Client: The target is a bacterial VOC family protein: MAQFRFCYFTPLYDETVAFYRDGMGFPLIESWDRHADDRGSLFQAASGIIEVIVRPQGPSSHLWDDRPPQGACMVIEVADVDDTHRRCVARKLPVTQPLTNQSWGHRSFCVREPNGLTLYLFSELSRPLA

My starting design is an antibody Fv: VH: QVQLKQSDAELVKPGASVKISCKASGYKITFTTAHWVKQKPEQGLDWIGYIQIFFGETKYNEKFKDKVTLTADKSSSTASMHLNSLTSEDSAVYFCKRQFIKLEYWGQGTTLTVSS VL: DILMTQSHKFMSTSVGDRVSITCKASQDIYDLLAWYQQKPGRSPKVLIYSASKRYTGVPDRFTGSGSGTDFTLTISNVQSEDLTDYFCQQDYGDTETFGVGTKLELK

Predicted structure:
Amino acid sequence: MAQFRFCYFTPLYDETVAFYRDGMGFPLIESWDRHADDRGSLFQAASGIIEVIVRPQGPSSHLWDDRPPQGACMVIEVADVDDTHRRCVARKLPVTQPLTNQSWGHRSFCVREPNGLTLYLFSELSRPLA
Amino acid sequence: QVQLKQSDAELVKPGASVKISCKASGYKITFTTAHWVKQKPEQGLDWIGYIQIFFGETKYNEKFKDKVTLTADKSSSTASMHLNSLTSEDSAVYFCKRQFIKLEYWGQGTTLTVSS
Amino acid sequence: DILMTQSHKFMSTSVGDRVSITCKASQDIYDLLAWYQQKPGRSPKVLIYSASKRYTGVPDRFTGSGSGTDFTLTISNVQSEDLTDYFCQQDYGDTETFGVGTKLELK
Repeated sequence: MAQFRFCYFTPLYDETVAFYRDGMGFPLIESWDRHADDRGSLFQAASGIIEVIVRPQGPSSHLWDDRPPQGACMVIEVADVDDTHRRCVARKLPVTQPLTNQSWGHRSFCVREPNGLTLYLFSELSRPLA
Repeated sequence: QVQLKQSDAELVKPGASVKISCKASGYKITFTTAHWVKQKPEQGLDWIGYIQIFFGETKYNEKFKDKVTLTADKSSSTASMHLNSLTSEDSAVYFCKRQFIKLEYWGQGTTLTVSS
Repeated sequence: DILMTQSHKFMSTSVGDRVSITCKASQDIYDLLAWYQQKPGRSPKVLIYSASKRYTGVPDRFTGSGSGTDFTLTISNVQSEDLTDYFCQQDYGDTETFGVGTKLELK
């Protein structure tokens, strides 16, 4: 089955890995660390993959940009948004929108990762049974 | 390559106030929490409090709440500690620590001497 | 407040030995404990977090163990550069408190 993969480069690799692995609790699928300028990690985020890479150095470095996209966020469904939110608060992560029951049927919050990209994390409200 | 630089050593008189700063260089790390720790010579570490740089949220050790005010400037990634009504008991080395999950960055320390 | 007690302010050892430094919390802090090393005139350096996890770049000879209220930092094959101060710190409560420290000295 084909999988969506969102890949971005960062000058803050160790911090970004810590955010996804330790902050969000997303399973690490794969990583490599051949040397300081050649490191990357893949995290399972719902049905997709988030790939974080140290920006390449050398002749092709001008082809890559490690600035975050503007006007976008990653919308990620999690099994237990209350647990995810508790993890973020306990680690003092930048929660930019508090955990709220939204009129569109989500229980959701927003958090900002080290490079300035926003994650919107939610669970569905439509299940009446506990 | 995140490095923390604290302000230079201070020699001040009793009753004065002082501001000690802690600035991140290289990349701005506004996503971190800045903790402050006091250490008198040949003594242990005494936690003062923290400030979350991005939101300005603070928590103080009750021991220091009337002595210390913590502030942050996220545009410069600078945390500051204001100490008031200084006495000789405030003479110490003050460390800042920036923390993000398991990751820690320590400043070099700022020596404060309160002398009459 | 959560008090962190290091019962030995000084401990003597020899290069090549195995030494264990202990720390006791006044209440259950689960595994939320860190160990720090501090050399004279320098800032503290984290060795262990979450009671047993080695911080990046910390040599294998440093191991942390324990949970709840009783914690141990073990240094196997002590090196001369290890003869310095060690602090435990709880990361469970609303405040962070440190033990008074244990100075490791040459026997």

How does it sit?

Consultant: All structures and outcomes here are computed, not measured. Numbering is sequential along each chain; binder residues carry HC (heavy) or LC (light), and unprefixed residues are the target's.

HC Phe100, HC Ile101 and HC Leu103 cover the helix bearing Glu15, Ala18 and Phe19. HC Phe31, HC Phe54 and HC Phe55 gather around Pro94 in a loop, and HC Tyr50 rests against Lys92.

Client: Is the first trial favourable: HC Thr33 to Asp, HC Phe54 to His, HC Lys102 to Gln and HC Leu103 to His?

Consultant: No, it is predicted to be strongly unfavourable. No reliable pose emerges, so the new contacts are unknown. The polar histidines may spoil hydrophobic packing, HC Phe54's on Pro94 and Thr96 and HC Leu103's on the helix.

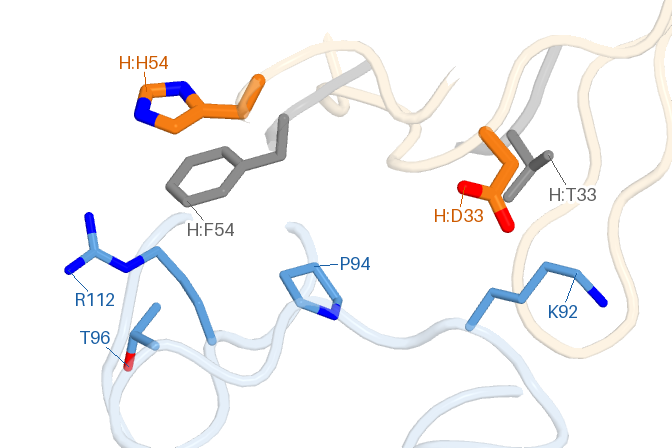
HC Phe54 to His and HC Thr33 to Asp, overlaid near Lys92 and Pro94, with old side chains gray, new ones orange and target residues blue. Each close-up shows one of several predicted models, with close polar atoms joined by dashes; the text counts only contacts that most of the models share.

Client: How would binding shift with HC Phe31 to Met and HC Tyr50 to Met?

Consultant: It is expected to weaken greatly, with no dependable pose. HC Phe31 spans Leu12, Glu15, Pro94 and Pro114, while HC Tyr50 meets Lys92. Flexible methionines may replace those rings poorly.

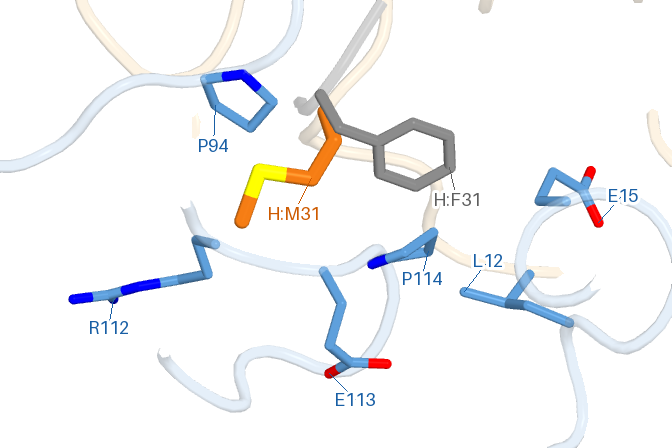
HC Phe31 to Met among Leu12, Glu15, Pro94 and Pro114.

Client: Should I prioritize HC Thr33 to Ile, HC Glu57 to Gln, HC Lys102 to Leu and HC Glu104 to Tyr?

Consultant: No, predicted binding falls sharply and the pose becomes uncertain. The old contacts don't explain it: HC Thr33 only grazes Lys92, neither glutamate has a lasting contact, and HC Lys102 sits near the similarly charged Arg21.

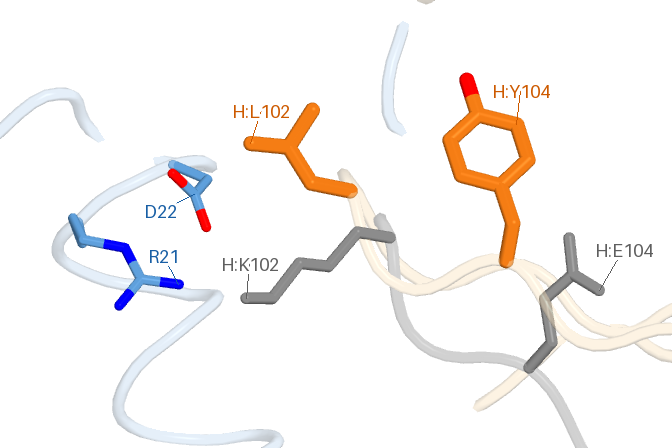
HC Lys102 to Leu and HC Glu104 to Tyr, with Arg21 and Asp22.

Client: Is binding tightened or loosened by HC Phe31 to Tyr, HC Phe54 to Ile, HC Ile101 to His and HC Lys102 to Arg?

Consultant: Much loosened, by the predictions, which cannot place the binder reliably. Histidine may disrupt HC Ile101's packing on Ala18, Asp22 and Leu93, and arginine keeps the positive charge near Arg21. The starting sequence remains the working design.

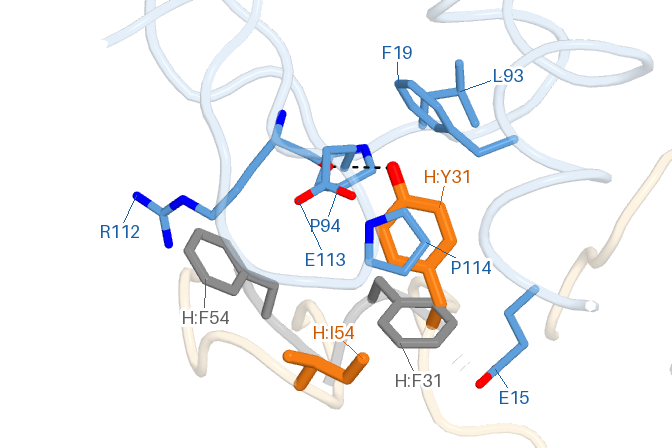
HC Phe31 to Tyr and HC Phe54 to Ile near Pro94 and Pro114.

Client: Are HC Phe31 to Ile, HC Phe54 to Leu and LC Ile29 to Val favourable?

Consultant: Yes, they are predicted favourable, and all enter the working design. HC Ile31 keeps only Pro114, HC Leu54 leaves Pro94 and Thr96 to brush Pro114, and LC position 29 stays off the interface. The smaller side chains may permit the accompanying shift in pose: HC Gln52 now meets Pro94 and hydrogen-bonds to Val95's backbone, while HC Tyr27 bonds to Glu15.

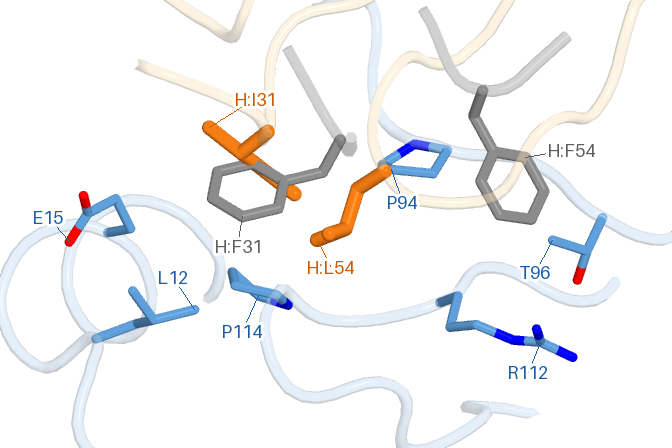
HC Phe31 to Ile and HC Phe54 to Leu near Pro94, Thr96 and Pro114.

Client: How would binding respond to HC Leu54 to Arg, HC Phe100 to Tyr and LC Tyr92 to Met?

Consultant: Modelled binding weakens severely, leaving no trustworthy pose. HC Phe100 lies against Phe19 and Leu93, where a hydroxyl may be costly to bury. The added charge, or losing LC Tyr92's ring against Arg86, could also matter.

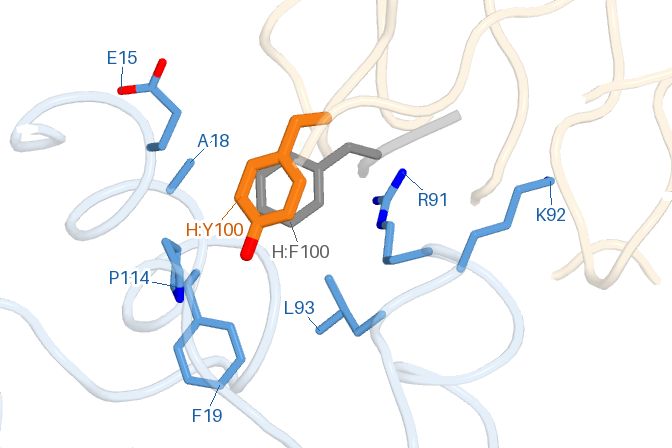
HC Phe100 to Tyr beside Phe19 and Leu93.

Client: Do HC Phe55 to Ile and HC Lys102 to Thr deserve priority?

Consultant: Yes, predicted binding rises, and both carry forward. HC Ile55 keeps Pro94 but gives up Arg112 and Gly116; HC position 102 has no stable contact either way. The binder shifts, trading the hydrogen bonds to Glu15 and Val95 for packing by HC Tyr27 on Pro11 and Leu12 and by HC Ile31 on Pro94, perhaps a better nonpolar fit.

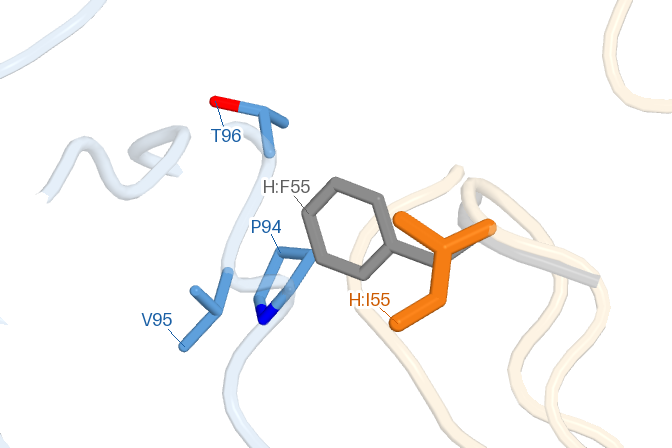
HC Phe55 to Ile, overlaid near Pro94, Val95 and Thr96.

Client: Do HC Ile55 to Val, HC Leu103 to Phe and LC Asp91 to Thr tighten or loosen binding?

Consultant: Seemingly neither, as computed, so the working design stands. HC Val55 adds Thr96 and HC Phe103 adds Ala18, while LC Thr91 loses a faint touch on Lys92. These small differences may cancel.

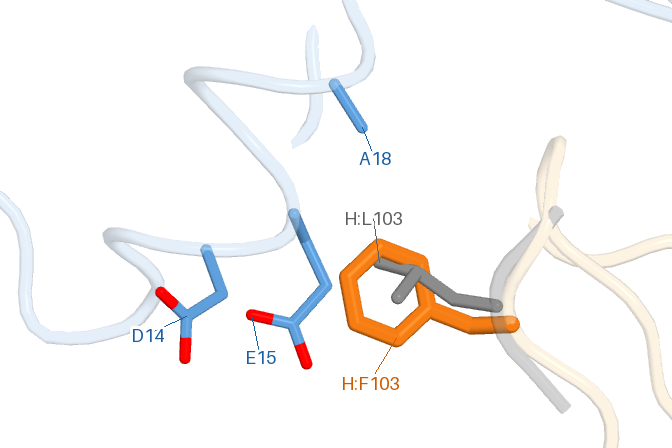
HC Leu103 to Phe beside Asp14, Glu15 and Ala18.

Client: Is it favourable to combine HC Tyr27 to Leu, HC Tyr50 to Trp, HC Phe100 to Pro and HC Leu103 to Glu?

Consultant: No, the prediction is very unfavourable, without a settled pose. Proline probably cannot replace HC Phe100 across Glu15, Phe19, Leu93 and Pro114, and Asp14 and Glu15 may repel HC Glu103.

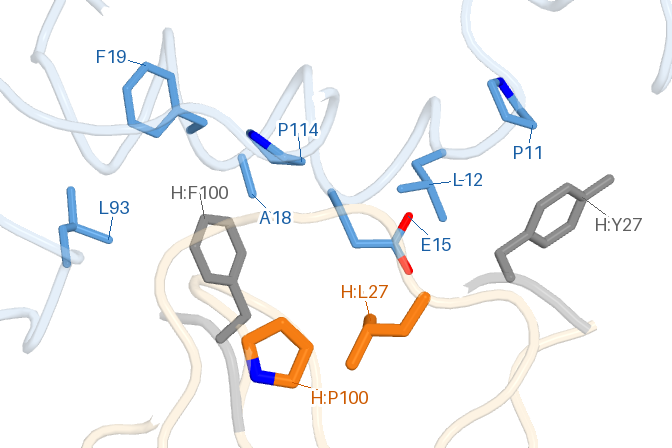
HC Phe100 to Pro and HC Tyr27 to Leu, overlaid near Leu12, Glu15 and Phe19.

Client: What happens to binding with HC Ile29 to Tyr, LC Leu32 to Tyr and LC Asp91 to Asn?

Consultant: It is predicted to strengthen, making this the working design. Where leucine had no lasting contact, LC Tyr32 lies against Arg86, Arg87 and Ala90 and hydrogen-bonds to Arg87's backbone. Its longer, polar-tipped side chain plausibly suits this second helix. HC Tyr29 keeps Glu15, and LC Asn91 grazes Ala90 instead of Lys92. The pose also moves, letting HC Thr30 and the HC Ile31 backbone hydrogen-bond to Glu15.

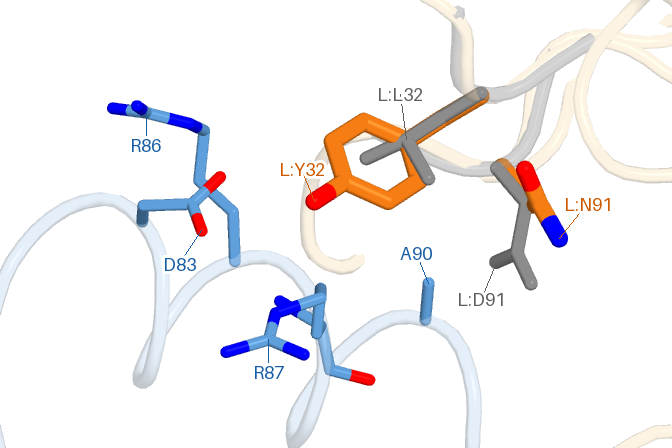
LC Leu32 to Tyr and LC Asp91 to Asn, overlaid near Arg86, Arg87 and Ala90.

Client: Should I prioritize HC Gln99 to Trp, HC Phe100 to Ser and LC Tyr32 to Asp?

Consultant: No, expected binding drops steeply. HC Trp99 loses the hydrogen bond to Ala90's backbone, HC Ser100 lets go of Glu15 and Ala18, and LC Asp32 loses Arg87. The aspartate's new salt bridge with Arg86 apparently cannot compensate.

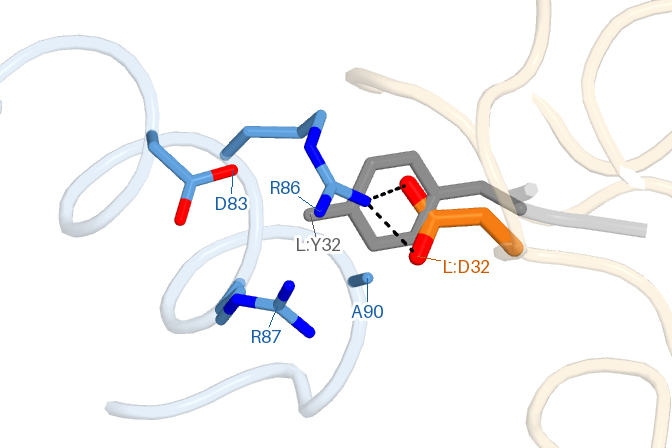
LC Tyr32 to Asp beside Arg86, Arg87 and Ala90.

Client: Is binding tighter or looser with HC Leu103 to Lys, LC Lys53 to Asn and LC Glu96 to Asp?

Consultant: Tighter, as modelled, and all are kept. LC Asn53 removes a positive charge near Arg91, which may ease repulsion. LC Asp96 preserves the salt bridge with Lys92 using a shorter side chain. HC position 103 has no persistent contact before or after.

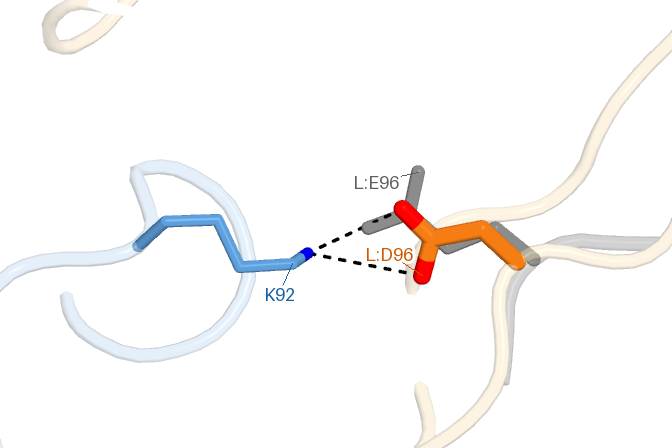
LC Glu96 to Asp beside Lys92.

Client: Are HC Thr32 to Met, HC Ala34 to Gly, HC Ile53 to Phe and LC Tyr92 to Glu favourable?

Consultant: Yes, the prediction is favourable, and they join the working design. LC Glu92 rests on Arg86 as tyrosine did, perhaps adding charge attraction. None of these HC positions engages the target before or after, so contacts leave the gain largely unexplained.

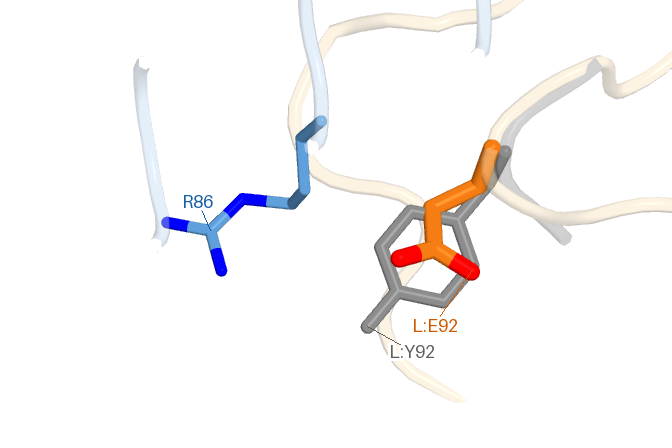
LC Tyr92 to Glu beside Arg86.

Client: How would binding shift with HC Thr33 to Glu and LC Asp96 to Glu?

Consultant: It is predicted to weaken greatly. Both positions still meet Lys92, salt bridge included, but HC His35 loses Lys92, HC Gln52 loses Pro94 and HC Gln99 loses its bond to Ala90. Two longer acids may crowd this site.

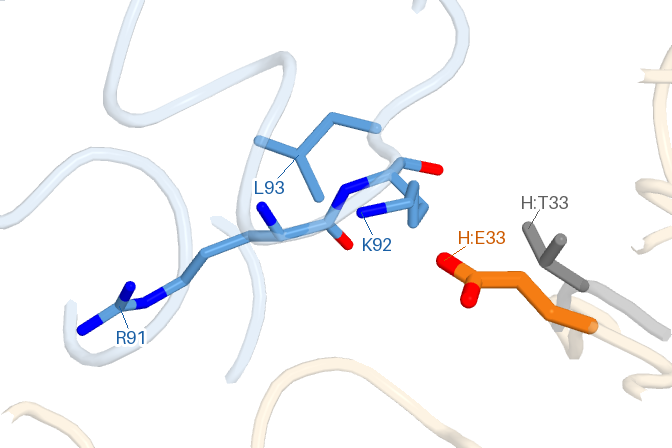
HC Thr33 to Glu near Arg91, Lys92 and Leu93.

Client: Are HC Tyr29 to His, HC Ile31 to Tyr and HC Ile101 to Tyr worth prioritizing?

Consultant: No, computed binding falls a long way. HC Tyr31 gains hydrogen bonds to the backbone of Arg112 and Glu113, and HC Tyr101 adds Phe19 and Leu93. However, HC position 31 loses its backbone bond to Glu15, HC His29 hardly reaches Glu15, and neighbouring contacts with Lys92, Pro94 and Arg112 disappear. The bulkier rings may displace their neighbours.

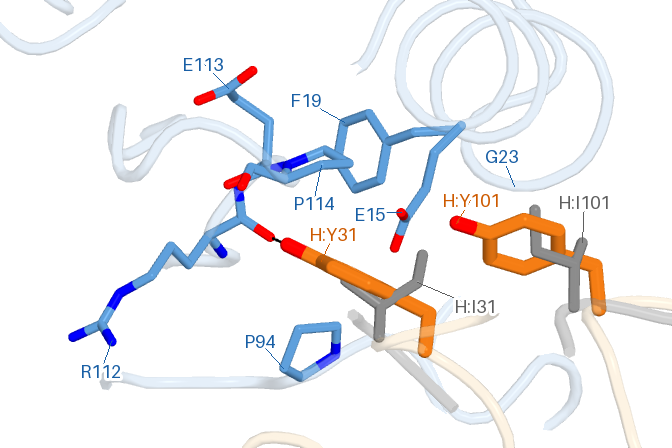
HC Ile31 to Tyr and HC Ile101 to Tyr near Glu15, Phe19 and Pro114.

Client: Which design is best overall?

Consultant: The working design from trial 13, predicted to bind far better than the start, with a confidently modelled interface: VH: QVQLKQSDAELVKPGASVKISCKASGYKYTIMTGHWVKQKPEQGLDWIGYIQFLIGETKYNEKFKDKVTLTADKSSSTASMHLNSLTSEDSAVYFCKRQFITKEYWGQGTTLTVSS VL: DILMTQSHKFMSTSVGDRVSITCKASQDVYDYLAWYQQKPGRSPKVLIYSASNRYTGVPDRFTGSGSGTDFTLTISNVQSEDLTDYFCQQNEGDTDTFGVGTKLELK

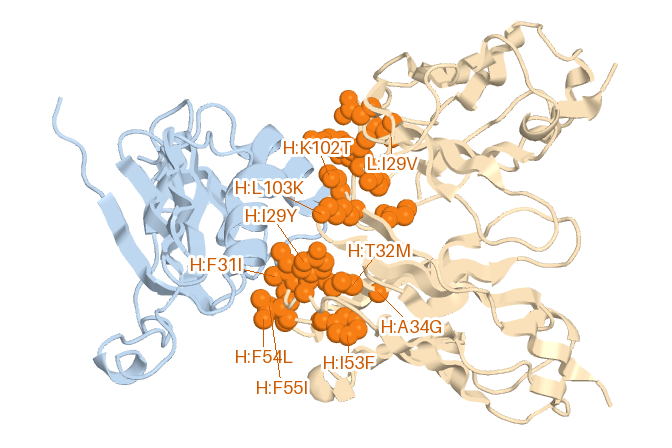
The whole final complex, target pale blue and binder pale orange, with side chains that differ from the start as orange spheres.

Client: What does this target want from a binder?

Consultant: The predictions favour hydrogen bonds to Glu15 from HC Thr30 and the HC Ile31 backbone, with hydrophobic HC Phe100 and HC Ile101 along that helix. Around Pro94, they favour aliphatic side chains at HC positions 31, 54 and 55. Lys92 takes small HC Thr33, aromatic HC Tyr50 and a short acid, LC Asp96. The arginine-rich helix takes LC Tyr32, with neutral or acidic neighbours.

They disfavour replacing HC Phe100 or HC Thr33, and putting rings at HC position 101 or tyrosine at HC position 31. Every trial combines substitutions, so each of these preferences is an inference.